Student: The target is a VRR-NUC domain-containing protein from metagenomes, possibly just one domain of it. The site mixes greasy side chains with charged ones across helices and loops. How does a nanobody cover the former without burying the latter unpaired?

The target sequence is: MKRKDRFKIRITENNVKRLVKDYLDIKGYFHFPITQGLGAYKGIPDRIAVKNGKTIYIEVKKPGGKQSEHQIKFQVDLERAGGEYILITCFEDLINKII

The starting nanobody is: QVQLVESGGGLVQPGGSLRLSCAASRSISDDDPVGWYRQAPGKERESVASHYFRGLPLYADSVKGRFTISRDNAKNTVYLQMNSLKPEDTAVYYCTTLDILTEEESWGQGTQVTVSS

Predicted starting complex, target first:
Amino acid sequence: MKRKDRFKIRITENNVKRLVKDYLDIKGYFHFPITQGLGAYKGIPDRIAVKNGKTIYIEVKKPGGKQSEHQIKFQVDLERAGGEYILITCFEDLINKII
Amino acid sequence: QVQLVESGGGLVQPGGSLRLSCAASRSISDDDPVGWYRQAPGKERESVASHYFRGLPLYADSVKGRFTISRDNAKNTVYLQMNSLKPEDTAVYYCTTLDILTEEESWGQGTQVTVSS
């Protein structure tokens, strides 16, 4: 299913975060946000989701939003270590990337 | 399979109102997204209104404040109330649902809305 040709409804980053949260609940993931504080690993993503032994790291941006330098480095390091990093910017990303 | 049938389209003058209905062949889960899309001749299909999961409805900027999506679970029906219609709203309007667990997308055949003097 591909929705790249559809006119995008204007959505905020908070709208996307709500979509992610609700989708993960419905799909049966165990998930929680990552709260960053002093000393947190730089570029750490917004949320961790776990289902059937599979852990995914989820970064949320509004449509057109870009990762920071630290977030890009985090993704590269995580993926080299065999982890799964998923960037979600819209509803289409969500349904296509998180099974 | 969920079958969707749109109705309520027609010819209307600028400034007028129409209410589109989308009847589903069986119950649609409250968690399943529902939406309205439209396609004008020579244009790409575009989303106009979506009701995702449990959140508030979202609308394209071009229809915000004029269109309202709603659902009546007792009647297995989704509605699009269209007020203050403009010629640029002329299109075939499609109702759609997504079964979030199976990822099956369902679409109706569409209903024509024409806004013209």

Tutor: We can explore that swap by swap, numbering each chain sequentially. All structures and outcomes here are computed predictions, untested by experiment.

Student: What about I100->M + E105->Q in CDR3? The binder's I100 lies against the target's Y23 and I26, with a backbone hydrogen bond to K27, while E105 pairs with target R6.

Tutor: This design is predicted to bind more weakly, with no reliable placement on the target. Losing the salt bridge or the branched side chain could be responsible.

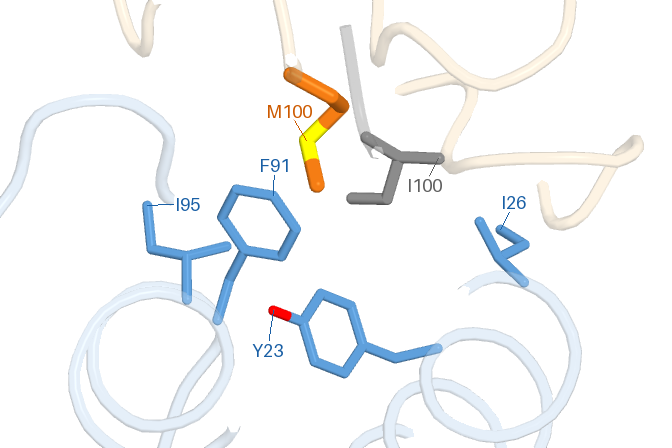
I100->M near target Y23, I26, F91 and I95, with the old side chain gray, the new one orange and target residues blue. Only one of the repeated predictions is pictured each time, with dashes for its possible hydrogen bonds; some don't hold up in repeat predictions, and the text doesn't count them.

Student: And D31->L + L56->H? D31 in CDR1 rests on the target's I26, and L56 in CDR2 grazes its R18.

Tutor: A large predicted loss, with no dependable pose. Leucine might seem to suit I26, but the two swaps cannot be judged separately.

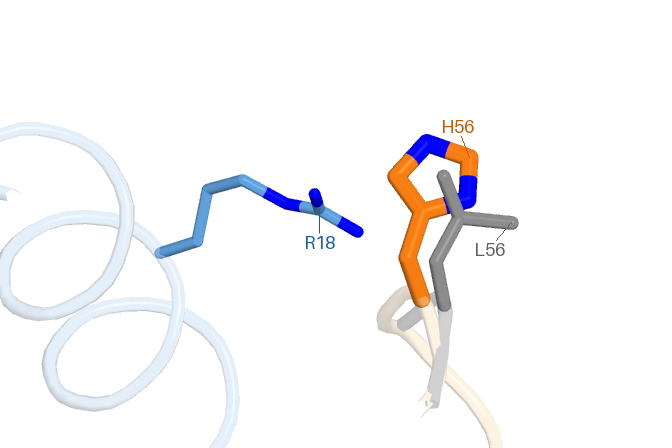
L56->H beside target R18, overlaid on the parent's pose.

Student: What does D31->E alone do to that contact with I26?

Tutor: Predicted binding weakens, and the pose is uncertain. The charge is unchanged, so aspartate's shorter reach may matter.

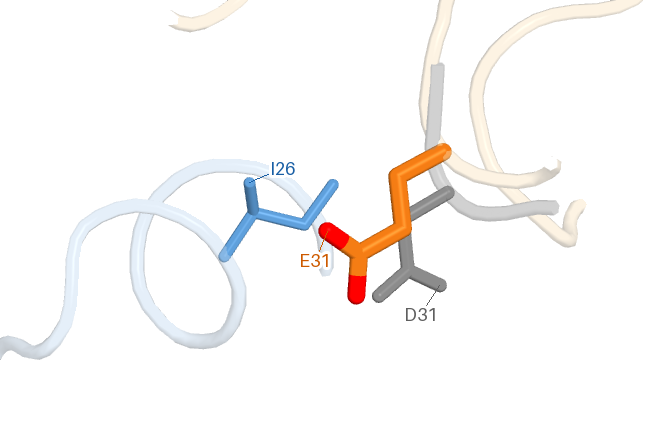
D31->E beside target I26.

Student: How about D31->Y + G55->R? That puts a ring by I26 and replaces a CDR2 glycine with no steady target contact.

Tutor: It is a predicted loss, with no trustworthy pose to explain it. The parent sequence keeps both D31 and G55.

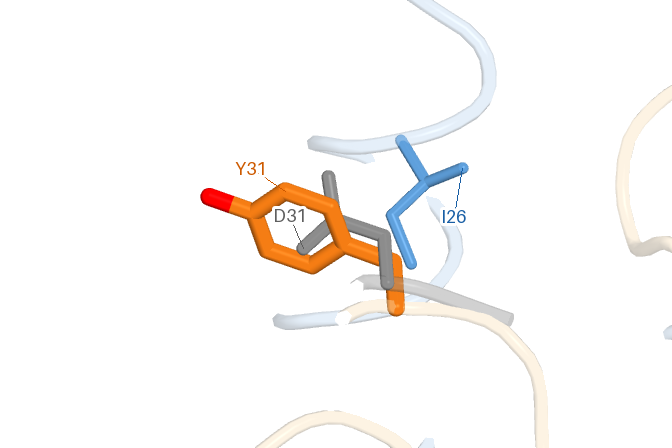
D31->Y beside target I26.

Student: In CDR2, Y52 packs against the target's L19 and F91, and Y59 brushes its I9 and R10. What of Y52->W + Y59->L?

Tutor: The pair is predicted to bind more weakly and finds no settled position. Tryptophan may be too bulky, though the swap at 59 could also contribute.

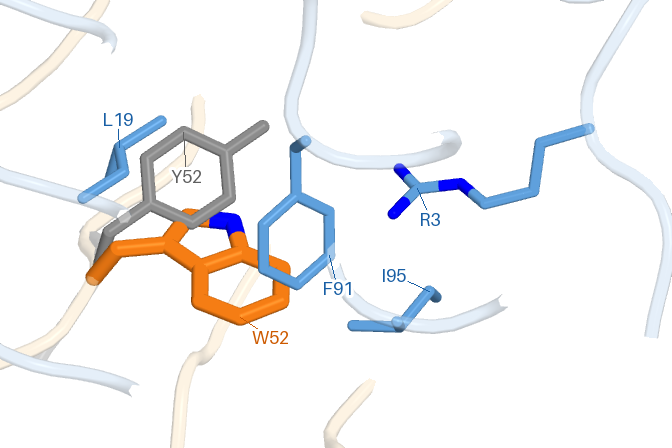
Y52->W near target R3, L19, F91 and I95, overlaid on the parent's pose.

Student: L98 in CDR3 sits on the target's F91 and I95. What happens with L98->S?

Tutor: The predicted loss is large, and the placement unreliable. Small, polar serine probably leaves those hydrophobic helix residues poorly covered.

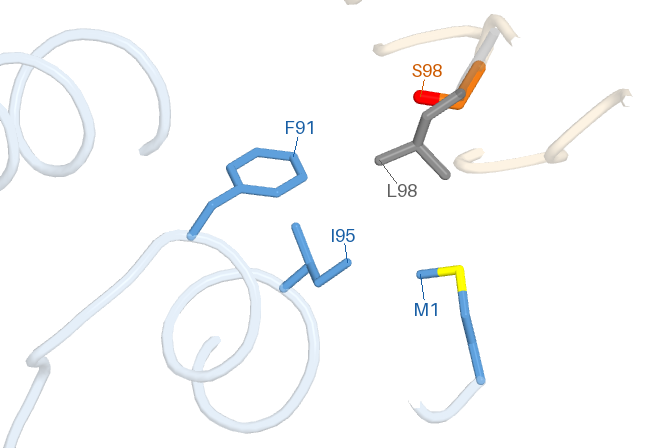
L98->S near target M1, F91 and I95, overlaid on the parent's pose.

Student: And Y52->K, replacing the ring against L19 and F91?

Tutor: That design is expected to bind much more weakly, with no clear pose. Lysine likely gives up aromatic packing and brings a charge into greasy surroundings.

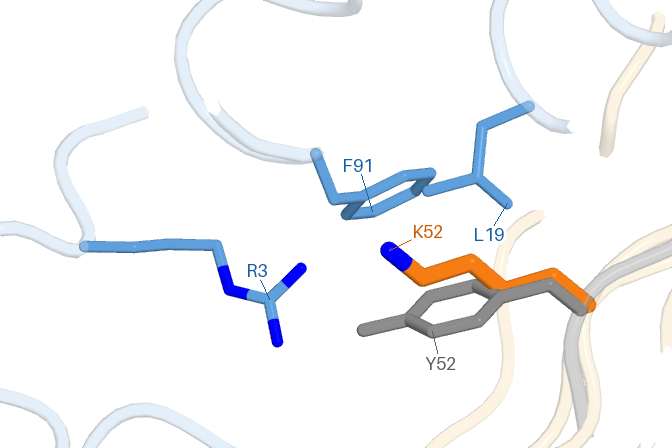
Y52->K near target R3, L19 and F91, overlaid on the parent's pose.

Student: Its neighbour F53 nestles among the target's L19, D22, Y23, I26 and F91. How does F53->W fare?

Tutor: It gives a predicted loss and an uncertain pose. Tryptophan is still aromatic, so I suspect the space fits the smaller ring better.

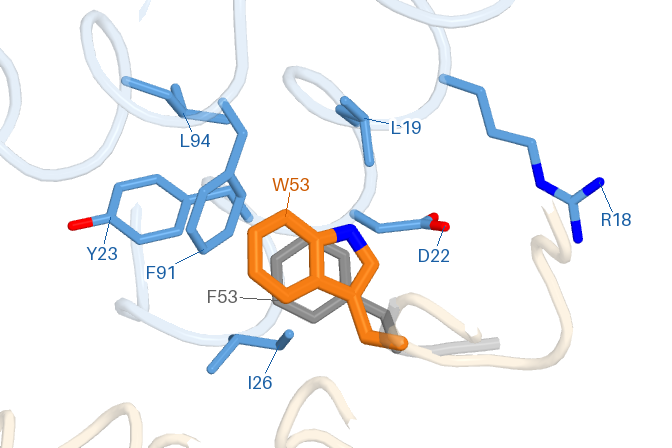
F53->W among target L19, D22, Y23, I26 and F91.

Student: What about L98->G + I100->V, trimming the side chains on F91 and I95 and on Y23 and I26?

Tutor: Predicted binding falls sharply, and no convincing pose emerges. Both swaps remove hydrophobic bulk, and the earlier serine suggests that the change at 98 could be enough.

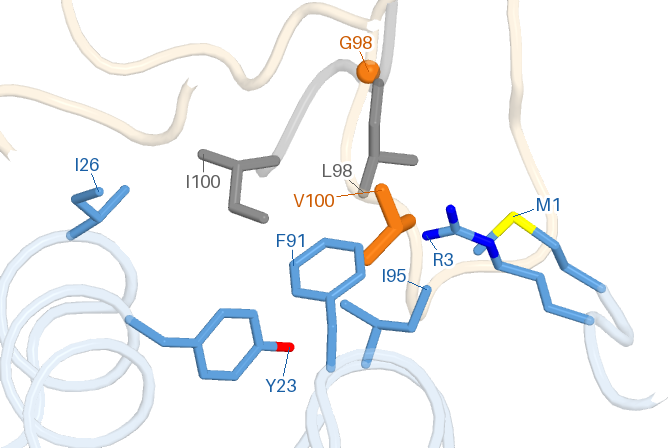
L98->G + I100->V near target Y23, I26, F91 and I95, overlaid on the parent's pose.

Student: And L98->F + E103->M? L98 covers F91 and I95, while E103, also in CDR3, forms a salt bridge with the target's K27.

Tutor: This design is predicted to bind more tightly and becomes the parent sequence. F98 keeps F91 and I95 and reaches target R3, while M103 trades the salt bridge for packing on I95. Elsewhere, the binder's E46 and A60 meet target K8, and E105 meets R3. Fuller coverage of the hydrophobic patch is a plausible reason, though neither swap can take the credit alone.

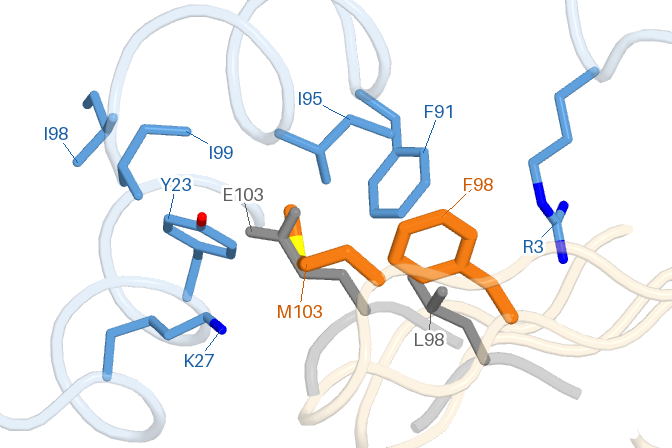
L98->F + E103->M near target R3, K27, F91 and I95.

Student: From there, what does F53->R + M103->V do? F53 lies between L19, D22, Y23, I26 and F91, and M103 touches I95.

Tutor: It brings a large predicted loss, without a reliable pose. Arginine could in principle pair with D22, but the surroundings are mostly nonpolar. Valine may also fall short of I95.

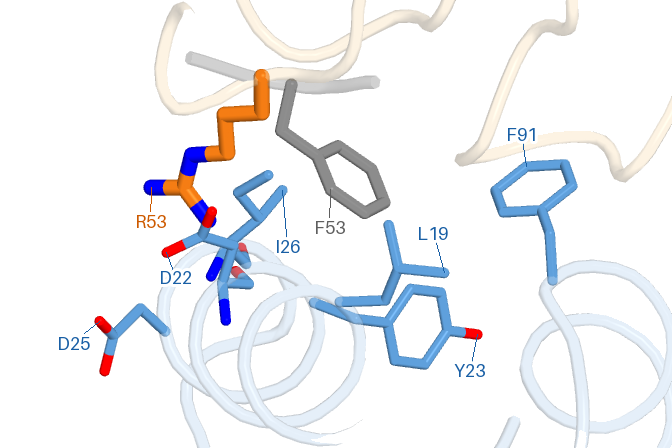
F53->R near target L19, D22, Y23, I26 and F91, overlaid on the parent's pose.

Student: How about Y59->F + F98->A? Y59 only skims I9, and F98 contacts R3, F91 and I95.

Tutor: Binding is predicted to be far weaker, and the pose is unresolved. I suspect the alanine, since every design with a small residue at 98 suffers, although Y59->F is never tested alone.

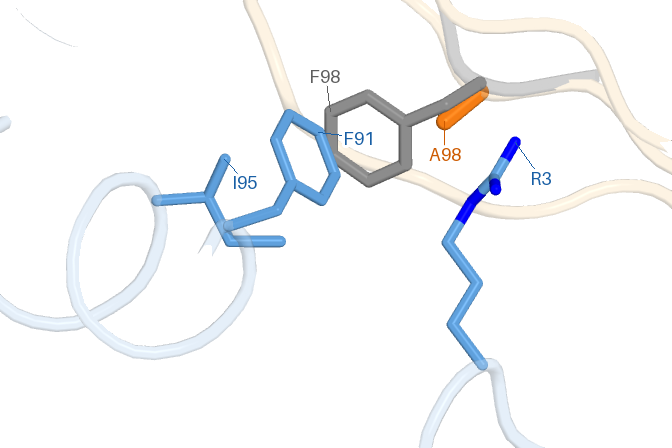
F98->A near target R3, F91 and I95, overlaid on the parent's pose.

Student: And P33->V + L56->F? P33 in CDR1 leans on F91, and L56 has no consistent contact in this parent.

Tutor: A predicted gain, so both swaps are carried forward. V33 still touches F91, and F56 lies against the target's N15, R18 and L19. The binder's L58 picks up I11 and I100 picks up F91, while F53 loses L19 and the K8 contacts disappear. The ring's new packing along the helix may explain the gain, but valine could also help by changing the loop's shape.

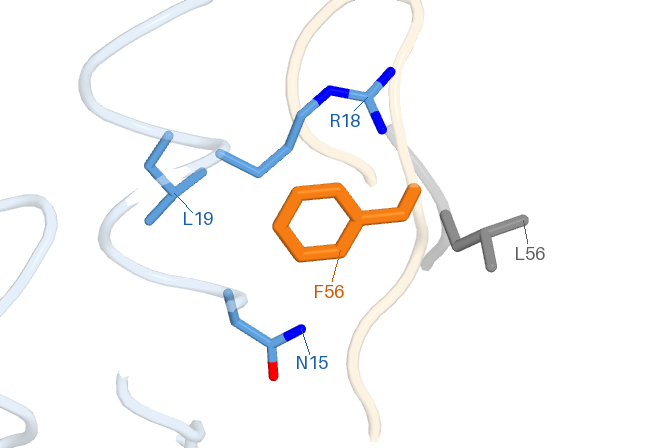
L56->F beside target N15, R18 and L19.

Student: S50 in CDR2 just grazes I9, in a target loop. What about S50->N?

Tutor: It is predicted to bind more tightly and joins the parent sequence. N50 packs against I9. The binder's E44 also reaches R6, F53 regains L19, and R54 makes a backbone hydrogen bond with R18. The slightly larger side chain may fill a gap and settle the surrounding interface.

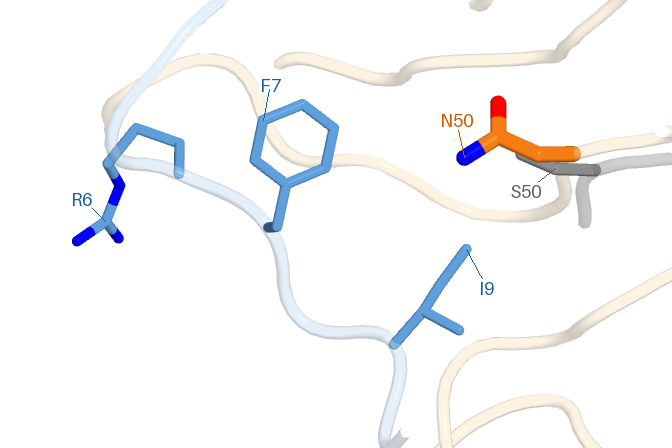
S50->N near target R6, F7 and I9.

Student: What does F53->K do by itself, in that spot lined by L19, D22, Y23, I26 and F91?

Tutor: The predicted loss is large, with no credible pose. As with arginine, a possible pairing with D22 apparently cannot replace the ring's packing.

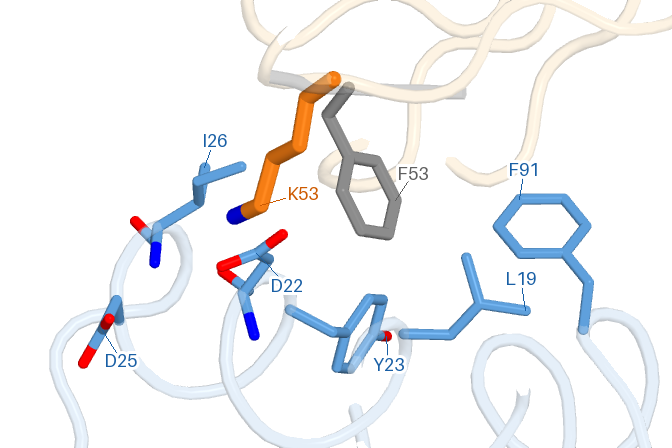
F53->K near target L19, D22, Y23, I26 and F91, overlaid on the parent's pose.

Student: And G55->R + L58->G in CDR2? G55 now brushes R18, while L58 rests on the target's I9, I11 and N15.

Tutor: This one is predicted to bind more weakly. R55 forms a salt bridge with D22 but sits near the like charge of R18, and G58 hardly reaches I9. F53 loses Y23, and R54 loses its R18 hydrogen bond and its packing on D22. Repulsion and the missing leucine could each outweigh the new bridge.

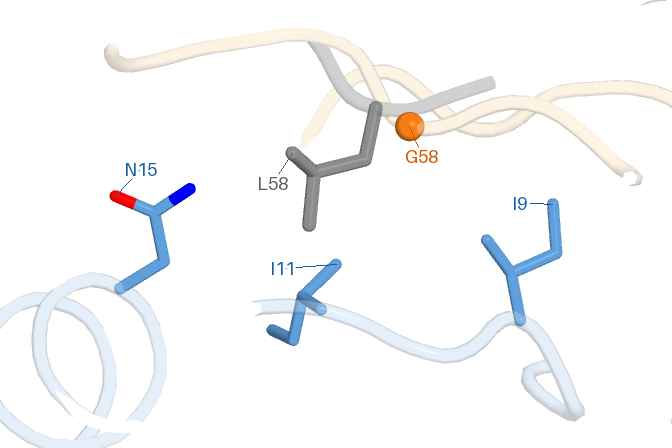
L58->G near target I9, I11 and N15.

Student: What about L58->Q alone, against the same I9, I11 and N15?

Tutor: It gives a predicted loss. Q58 keeps only I11, and target R6 gains the binder's Y37 as a contact but loses E44. A polar amide probably suits the isoleucines less well than leucine does.

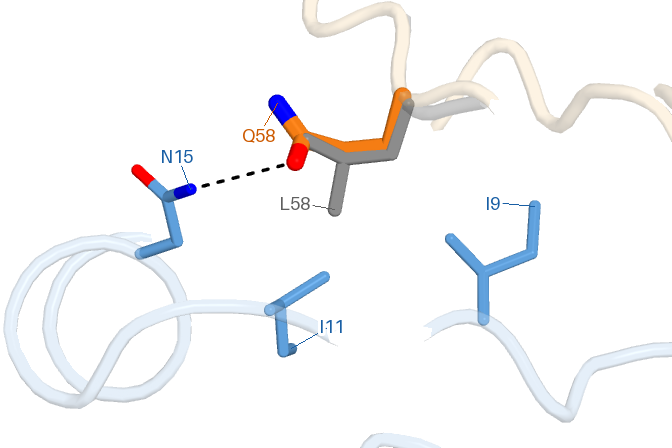
L58->Q near target I9, I11 and N15.

Student: Which design comes out best overall?

Tutor: The one carrying P33->V + S50->N + L56->F + L98->F + E103->M. It is predicted to bind much more tightly than the start, with a confidently modelled interface.

Its sequence is: QVQLVESGGGLVQPGGSLRLSCAASRSISDDDVVGWYRQAPGKERESVANHYFRGFPLYADSVKGRFTISRDNAKNTVYLQMNSLKPEDTAVYYCTTFDILTMEESWGQGTQVTVSS

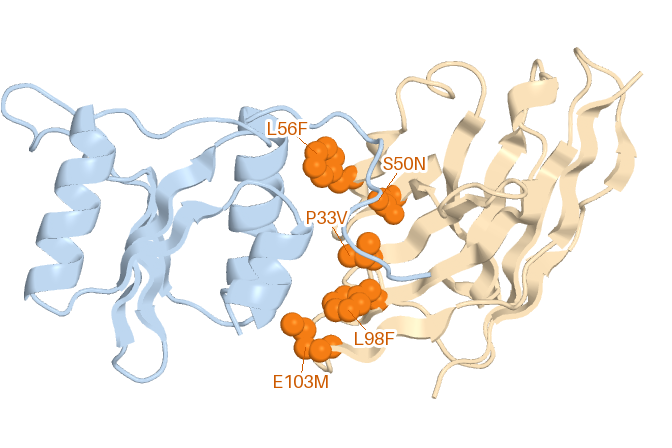
The whole final complex, with the target pale blue, the binder pale orange and side chains that differ from the start as orange spheres.

Student: So what does this target want from a binder?

Tutor: The predictions favor a hydrophobic centre over the target's L19, Y23, I26, F91 and I95, supplied by the binder's Y52, F53, F98, I100 and M103, with V33 alongside. F56 extends it along the helix, N50 and L58 cover the loop at I9, and a short aspartate is preferred at 31. Charge pairs sit around the edge, where the binder's E44, D61 and E105 meet the target's R6, R10 and R3.

The predictions argue against positive charge at 52 or 53, tryptophan at 53, small residues at 98, and glutamine or, less certainly, glycine at 58. Arginine at 55 appears only in paired swaps, both predicted losses, so it also deserves caution.